The binder covers a patch of the streptococcal DUF4178 domain-containing protein where strands, loops and helical segments meet. This surface mixes aromatic and aliphatic side chains with arginines, acidic residues and small polar groups. All structures and outcomes here are computed by a structure prediction model, and none comes from an assay.

Target sequence: MYKLQSIEEYGTTRVLILENVDTGRQERCFDDSLLLDFNNFEFMKVGNSYQCKILLVGKVDSAGELFTYLGKERVGSKKLLKLAGSDQSLYYLDEGGVWYTLQENQSLMVSYSRKDLIQVEETIHPSLR

Starting minibinder, 69 residues: QNYSDVIPGLFDAIERLFDALVTGRSLTARARRRSSRSSRSRRRERIRIAALLIAAIEELIEVLERAAQ

Predicted complex (target, then binder):
């Protein structure tokens, strides 16, 4: 559950400032869903809270940040790696570039450069549908 | 203003739009089904993707100009 605190708009793209209501962690999520005029996240309003899924744009990398692997989960048309941060915040990672079998609850190091919003409530980002 | 998220995000969005335009693939599964049904629908989808690509490039240029200030 995330509270939308503010929106930084750049035309059709934006960065959403979300607060995880359970941990207090602030998340900066890139949102390009408004490039499409349907199945986007335009319905979100500042001050409201939503169930959100956040993608880490990055890869498994020994120099990265430590996560716990929780298994795979399908989001739309894609199967993603589900990860927990040290504070139990949840994230997703594309399984591309992982050639070995991951064991549930194992440690996983991830280096990422951006966070993308991939699902809000029942609405899945158009690029994953 | 923090452009470190939006600039690479816009590049990725542009790449997706360009790839969709070059390959003739639609942006969503629903659009792909409509496009496979007729040549008029495929042409309309390509025109729409091209318009979105132009808009995204224009937005990236504006963001880059502001970041350079």
């Amino acid at each position: 559950m995330y509270k939308l605190q503010s929106i930084e708009e750049y035309g059709t793209t934006r960065v959403l400032i979300l607060e995880n209501v359970d941990t207090g962690r602030q998340e900066r999520c890139f949102d390009d869903s408004l490039l499409l005029d349907f199945n986007n996240f335009e319905f979100m309003k500042v001050g409201n809270s939503y169930q959100c899924k956040i993608l880490l744009v990055g890869k498994v990398d020994s120099a990265g940040e430590l996560f716990t692997y929780l298994g795979k989960e399908r989001v739309g048309s894609k199967k993603l790696l589900k990860l927990a941060g040290s504070d139990q915040s949840l994230y997703y990672l594309d399984e591309g570039g992982v050639w070995y079998t991951l064991q549930e609850n194992q440690s996983l190091m991830v280096s990422y450069s951006r966070k993308d919003l991939i699902q809000v409530e029942e609405t899945i980002h158009p690029s994953l549908r | 203003q923090n452009y470190s998220d939006v600039i690479p995000g816009l590049f990725d969005a542009i790449e997706r739009l360009f790839d969709a335009l070059v390959t003739g693939r639609s942006l969503t599964a629903r659009a792909r089904r409509r496009s496979s049904r007729s040549s008029r629908s495929r042409r309309r989808e390509r025109i729409r993707i091209a318009a979105l690509l132009i808009a995204a490039i224009e937005e990236l240029i504006e963001v880059l100009e502001r970041a350079a200030q």

Each variant is compared with the template, the best design so far. Initially this is the starting design, which the model cannot place reliably on the target.

L10D/V63L is inferior by the score. It puts a carboxylate in place of a leucine in binder helix 1 and enlarges an aliphatic side chain in helix 3. Neither design docks convincingly, so contacts cannot explain the loss.

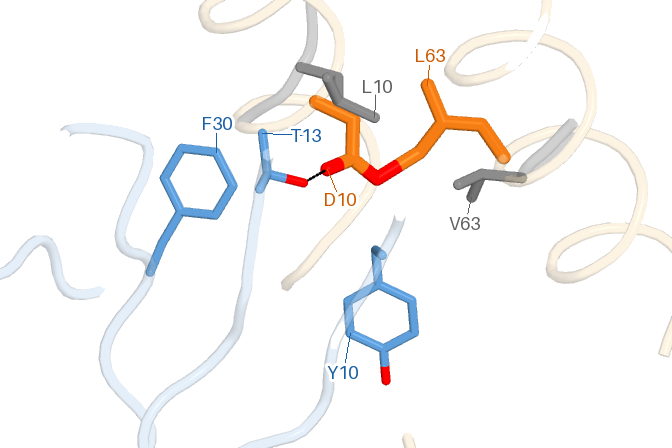
Binder edits L10D/V63L are shown with old side chains in gray, new ones in orange, and target Y10, T13 and F30 in blue. The close-ups each come from a single predicted structure, whose polar contacts are dashed; the text counts only contacts that most of the models share.

R48Q/E59F is predicted to diminish binding. Helix 3 loses two charges, one to an amide and the other to an aromatic ring, and the binder's placement stays uncertain.

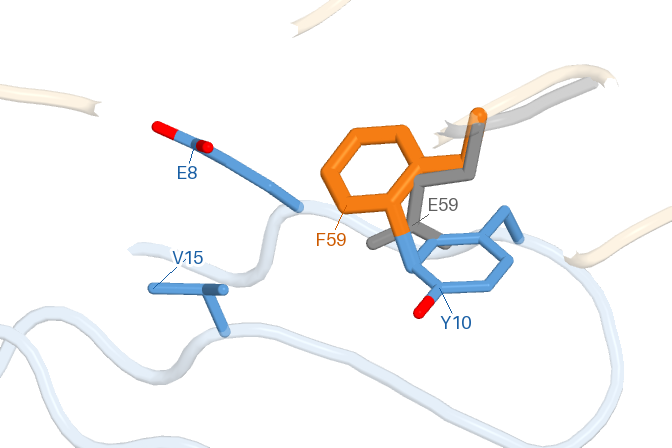
E59F is shown with target E8, Y10 and V15, the old binder overlaid on the new pose.

G9W leaves the score about level. The binder now takes a defined position, with the helix 1 tryptophan lying against target V15, R28, F30 and R114. An indole plausibly suits these nonpolar side chains and arginine stems, but the contacts bring no clear advantage and the edit is not kept.

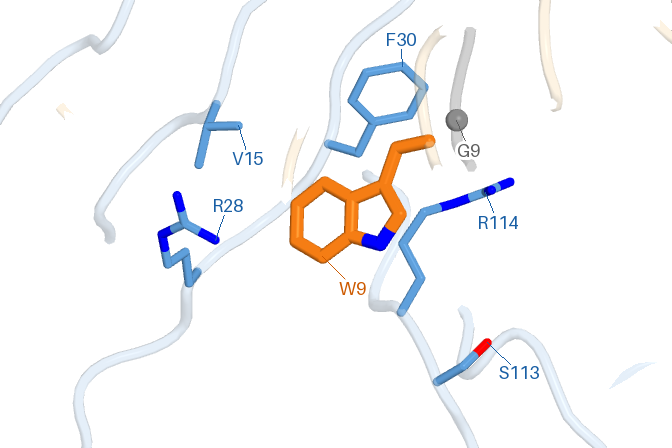
G9W is shown with target V15, R28, F30, S113 and R114.

With N2V/G9E, predicted binding diminishes. Valine replaces an amide in the binder's N-terminal loop, and position 9 receives an acid. Unlike the tryptophan variant, this one has no dependable binding mode to interpret.

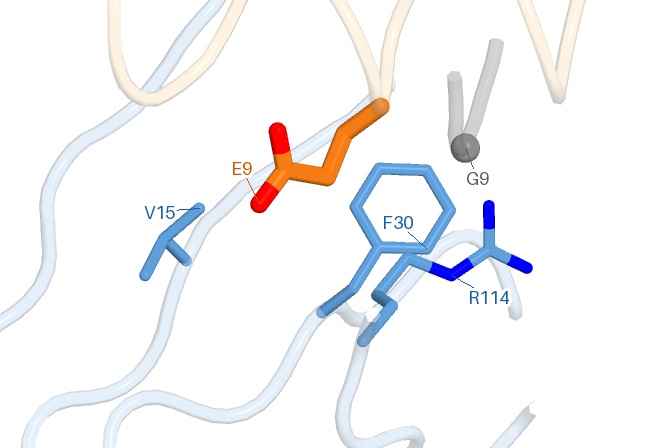
G9E appears with target V15, F30 and R114.

By the score, D5N/R32V is inferior to the template. It neutralizes an acid in helix 1 and removes a positive charge from helix 2, leaving the docking unresolved.

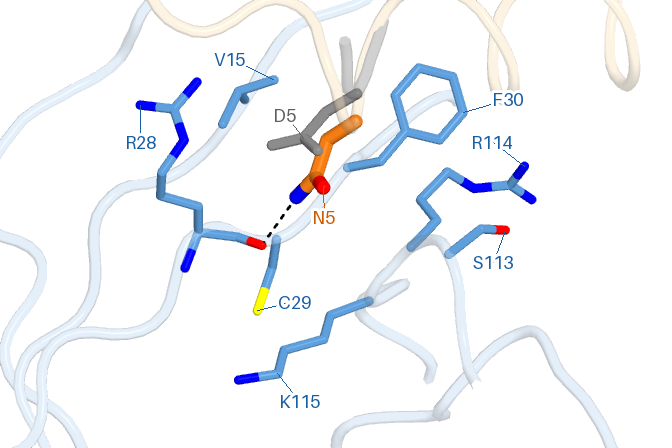
D5N is shown among target residues including R28, F30 and R114.

T28Y/R66V is expected to diminish binding. A binder loop gains a bulky phenol, and helix 3 trades a long cation for a short branched side chain. No reliable interface emerges to explain the result.

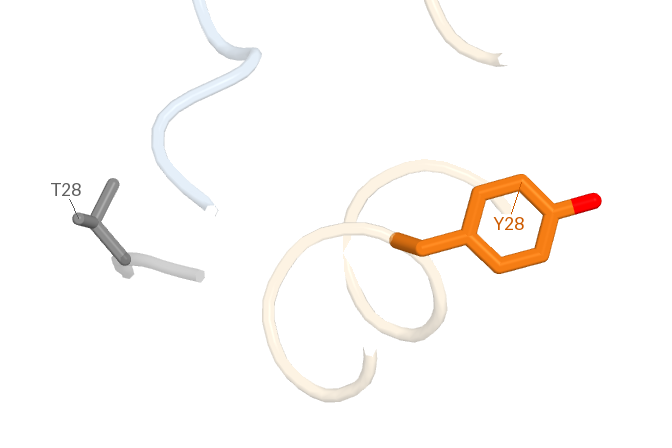
T28Y is shown with the old binder overlaid on the new pose and no target residue near enough to draw.

L52Y/A56S also scores as inferior. Both edits add hydroxyl groups to one face of helix 3, but the binder's position is too uncertain to say what they meet.

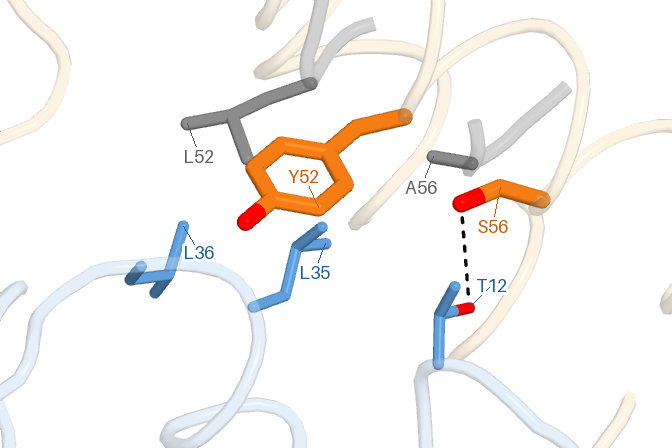
L52Y/A56S appears with target T12, L35 and L36.

For Y3R/E59H, the prediction is diminished binding. The N-terminal loop exchanges a ring for a cation while helix 3 loses an acid. The binder finds no settled position, and the starting design remains the template.

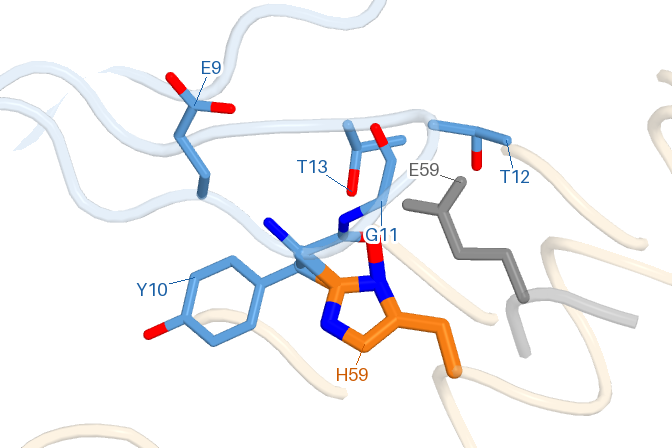
E59H is shown with the target stretch from E9 to T13.

P8E is predicted to boost binding greatly. The binder now docks in a defined way, with the new helix 1 glutamate forming a hydrogen bond to target S113 and a salt bridge to target R114. A carboxylate complements this adjacent hydroxyl and guanidinium and probably anchors the helix to the strand. Removing proline may also make the helix more regular. This variant becomes the template.

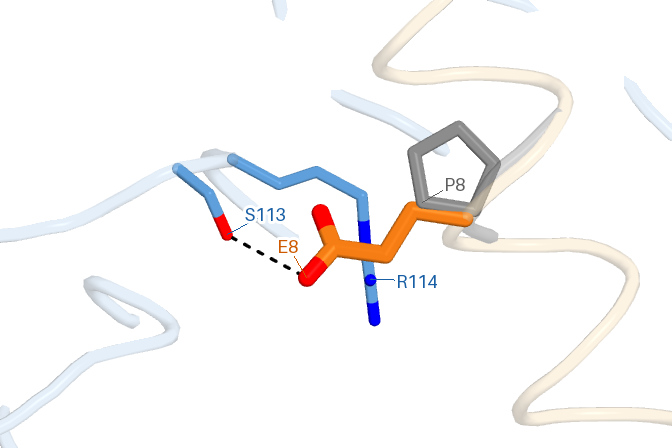
P8E is shown with target S113 and R114.

Q1H/A29F makes little difference to the score and is set aside. The binder's terminal glutamine only grazes target E8 and Y10, and histidine holds no lasting contact. In helix 2, phenylalanine turns a marginal contact with target R129 into packing against target S77 and R129, plus a main-chain hydrogen bond with the latter. Binder L27 also reaches target L36. The added contacts do not explain the flat result.

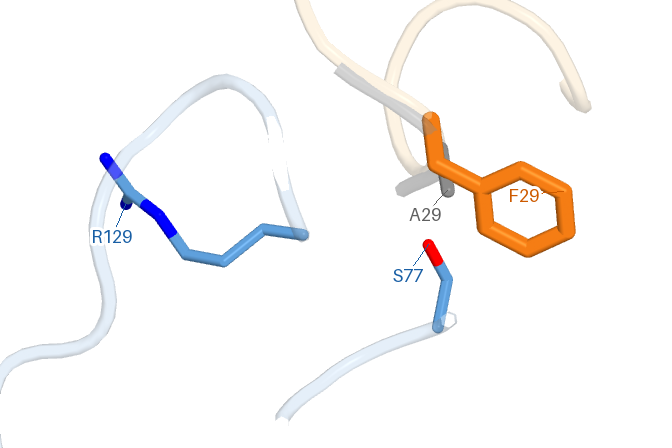
A29F appears with target S77 and R129.

Predicted binding is essentially unchanged by D5M/L17M, both in helix 1. Binder D5 rests against target R28 and R114 and forms a salt bridge with the former. Methionine gives up the bridge but extends the packing to target V15 and F30. Binder L17 lies against target L35, whereas M17 merely brushes target L36. Elsewhere, binder N2 gains a backbone hydrogen bond to target Y10, binder E59 settles against target T13, and binder L52 leaves target L35. Gains and losses may cancel, and the template stands.

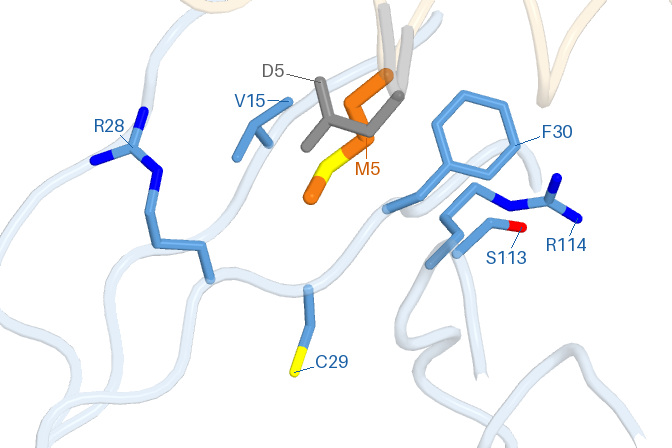
D5M is shown among target residues including V15, R28, F30 and R114.

R16W/E59D scores on a par with the template and is not retained. In helix 1, tryptophan keeps the arginine's contact with target S127 and adds target L36 and P126. In helix 3, aspartate preserves the glutamate's hydrogen bonds to target T12 and T13, including their backbone, suggesting that either acid fits this loop. Binder L10 meets target F30, binder T28 meets target F38, and binder L52 shifts from target L35 to L36.

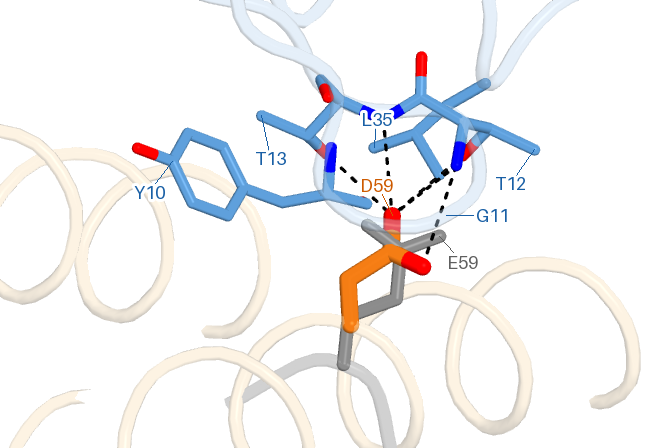
E59D appears with target Y10, G11, T12, T13 and L35.

T28Y/R30L is far inferior by the score, and the defined binding mode disappears. In the template, binder loop residue T28 only skims target P126, and R30 in helix 2 has no persistent partner, so direct contacts do not account for so large a loss. Added bulk or lost charge may disturb this part of the binder, but the two edits cannot be separated.

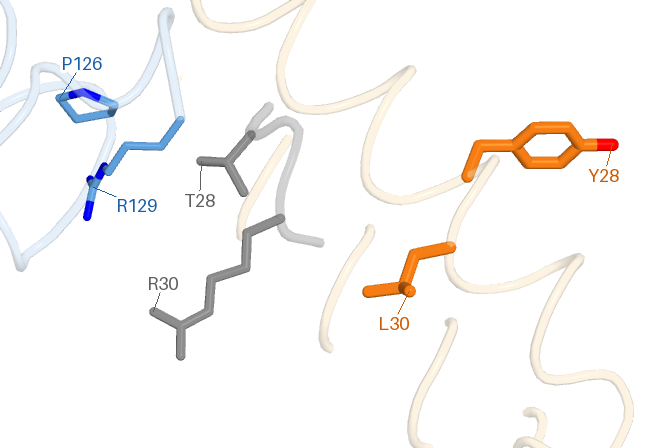
T28Y/R30L is shown with target P126 and R129, the variant overlaid on the earlier design's pose.

Q1Y diminishes predicted binding. The terminal tyrosine makes a hydrogen bond to target E8, where glutamine has only fleeting contact. However, binder R30 now comes close to target R129, and repulsion between these cations may outweigh the new bond.

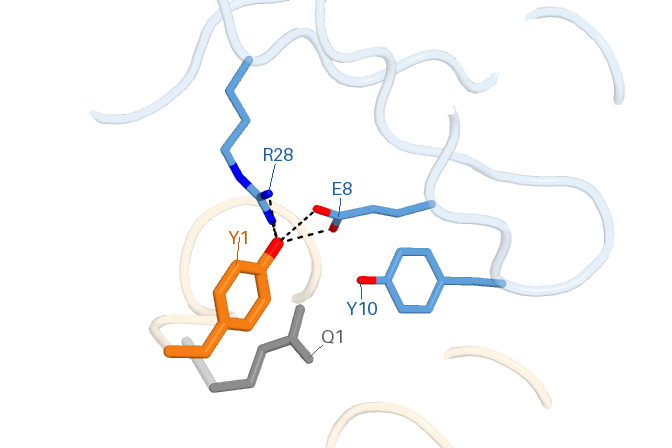
Q1Y appears with target E8, Y10 and R28.

A13I/S26P is superior by the score. The helix 1 alanine scarcely reaches target D32 and L35, whereas isoleucine nestles against target L35 and L36, a natural match for an aliphatic side chain. Neither residue at binder loop position 26 holds a target contact, though proline may stiffen the loop. Binder L27 gains packing with target L36 and binder E59 with target T13, while binder R30 forms a salt bridge with target D37. Either edit could be responsible, and both join P8E in the template.

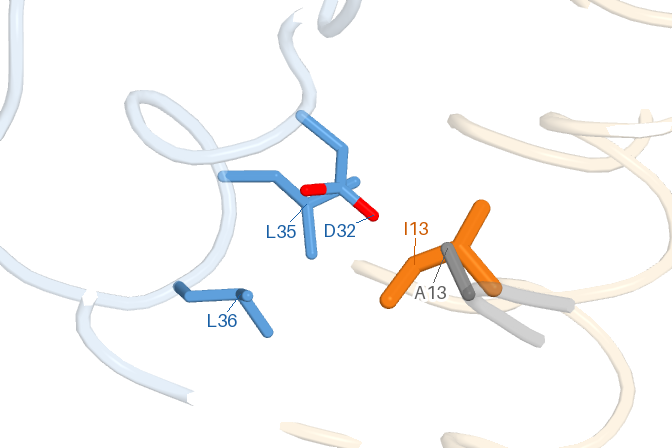
A13I is shown with target D32, L35 and L36.

E8D/L52K is predicted to boost binding. The shorter acid at binder position 8 keeps the hydrogen bond to target S113 and the salt bridge to target R114. In helix 3, lysine preserves the leucine's packing against target L35 and adds a hydrogen bond to the backbone of target L36, a dual role that suits its hydrocarbon stem and amine tip. Binder V6 and D12 gain packing with target V15 and R114, respectively, while binder D5, L27 and E59 lose theirs with target R28, L36 and T13. The benefit may reflect the new bond or a reseated helix 1, and both edits are carried forward.

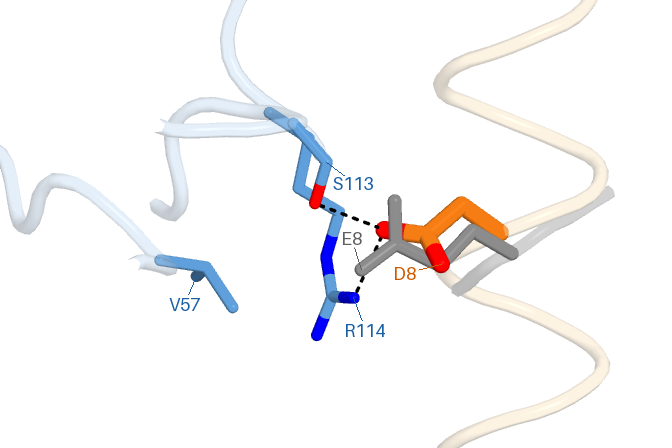
Binder edit E8D is shown with target V57, S113 and R114.

E62R is roughly neutral by the score and is not adopted. The helix 3 glutamate has no stable target partner, and arginine only grazes target Y10, which may be why the charge reversal is tolerated. Binder V6 and R66 lose their packing with target V15 and Y10, and binder D12 approaches the like-charged target D116, without evident net cost.

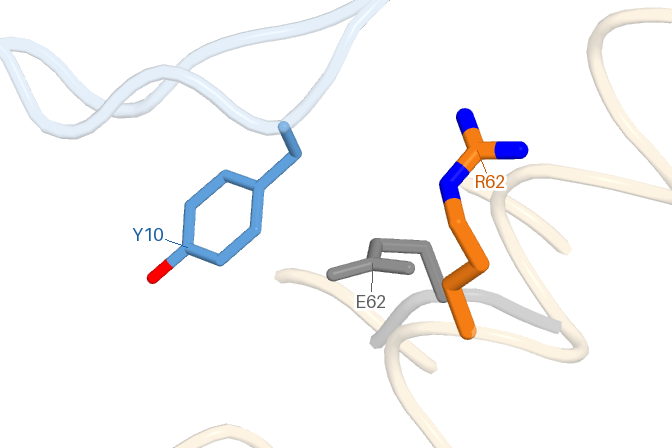
E62R appears with target Y10.

The best design carries P8D/A13I/S26P/L52K relative to the start. It is far superior to the start by the score, and its interface is predicted with confidence.

Final sequence: QNYSDVIDGLFDIIERLFDALVTGRPLTARARRRSSRSSRSRRRERIRIAAKLIAAIEELIEVLERAAQ

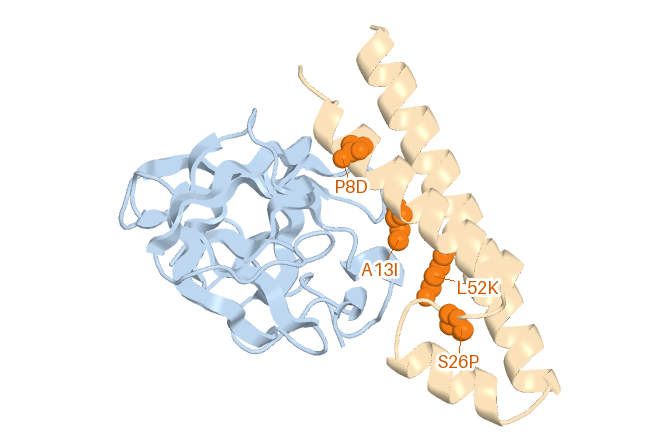
The whole final complex is shown with the target in pale blue, the binder in pale orange, and side chains that differ from the start as orange spheres.

The predictions favor, above all, an acid at binder position 8 facing target S113 and R114. Glutamate there is the only single edit to give a large gain, and aspartate makes the same bonds. Binder D5 and D12 flank it with salt bridges to target R28 and R114, although methionine at position 5 is tolerated in a paired edit. The rest of this helix 1 face suits aliphatic side chains, with binder V6 on target Y10 and V15, binder L10 on target T13, and binder I13 on target L36.

Beyond helix 1, the modelled interface uses an acid at binder position 59 to hydrogen-bond with target T12 and T13, while binder Y3, V63 and R66 gather around target Y10. It favors lysine at binder position 52 against target L35 and the L36 backbone, and proline at loop position 26, though these, like I13, are supported only in pairs. Binder T28 rests on target P126, and binder R30 pairs with target D37 while lying against target F38. The predictions argue most strongly against replacing these two together with tyrosine and leucine. They also disfavor tyrosine at binder position 1 and show no clear reward for variants adding aromatic bulk at positions 9, 16 or 29.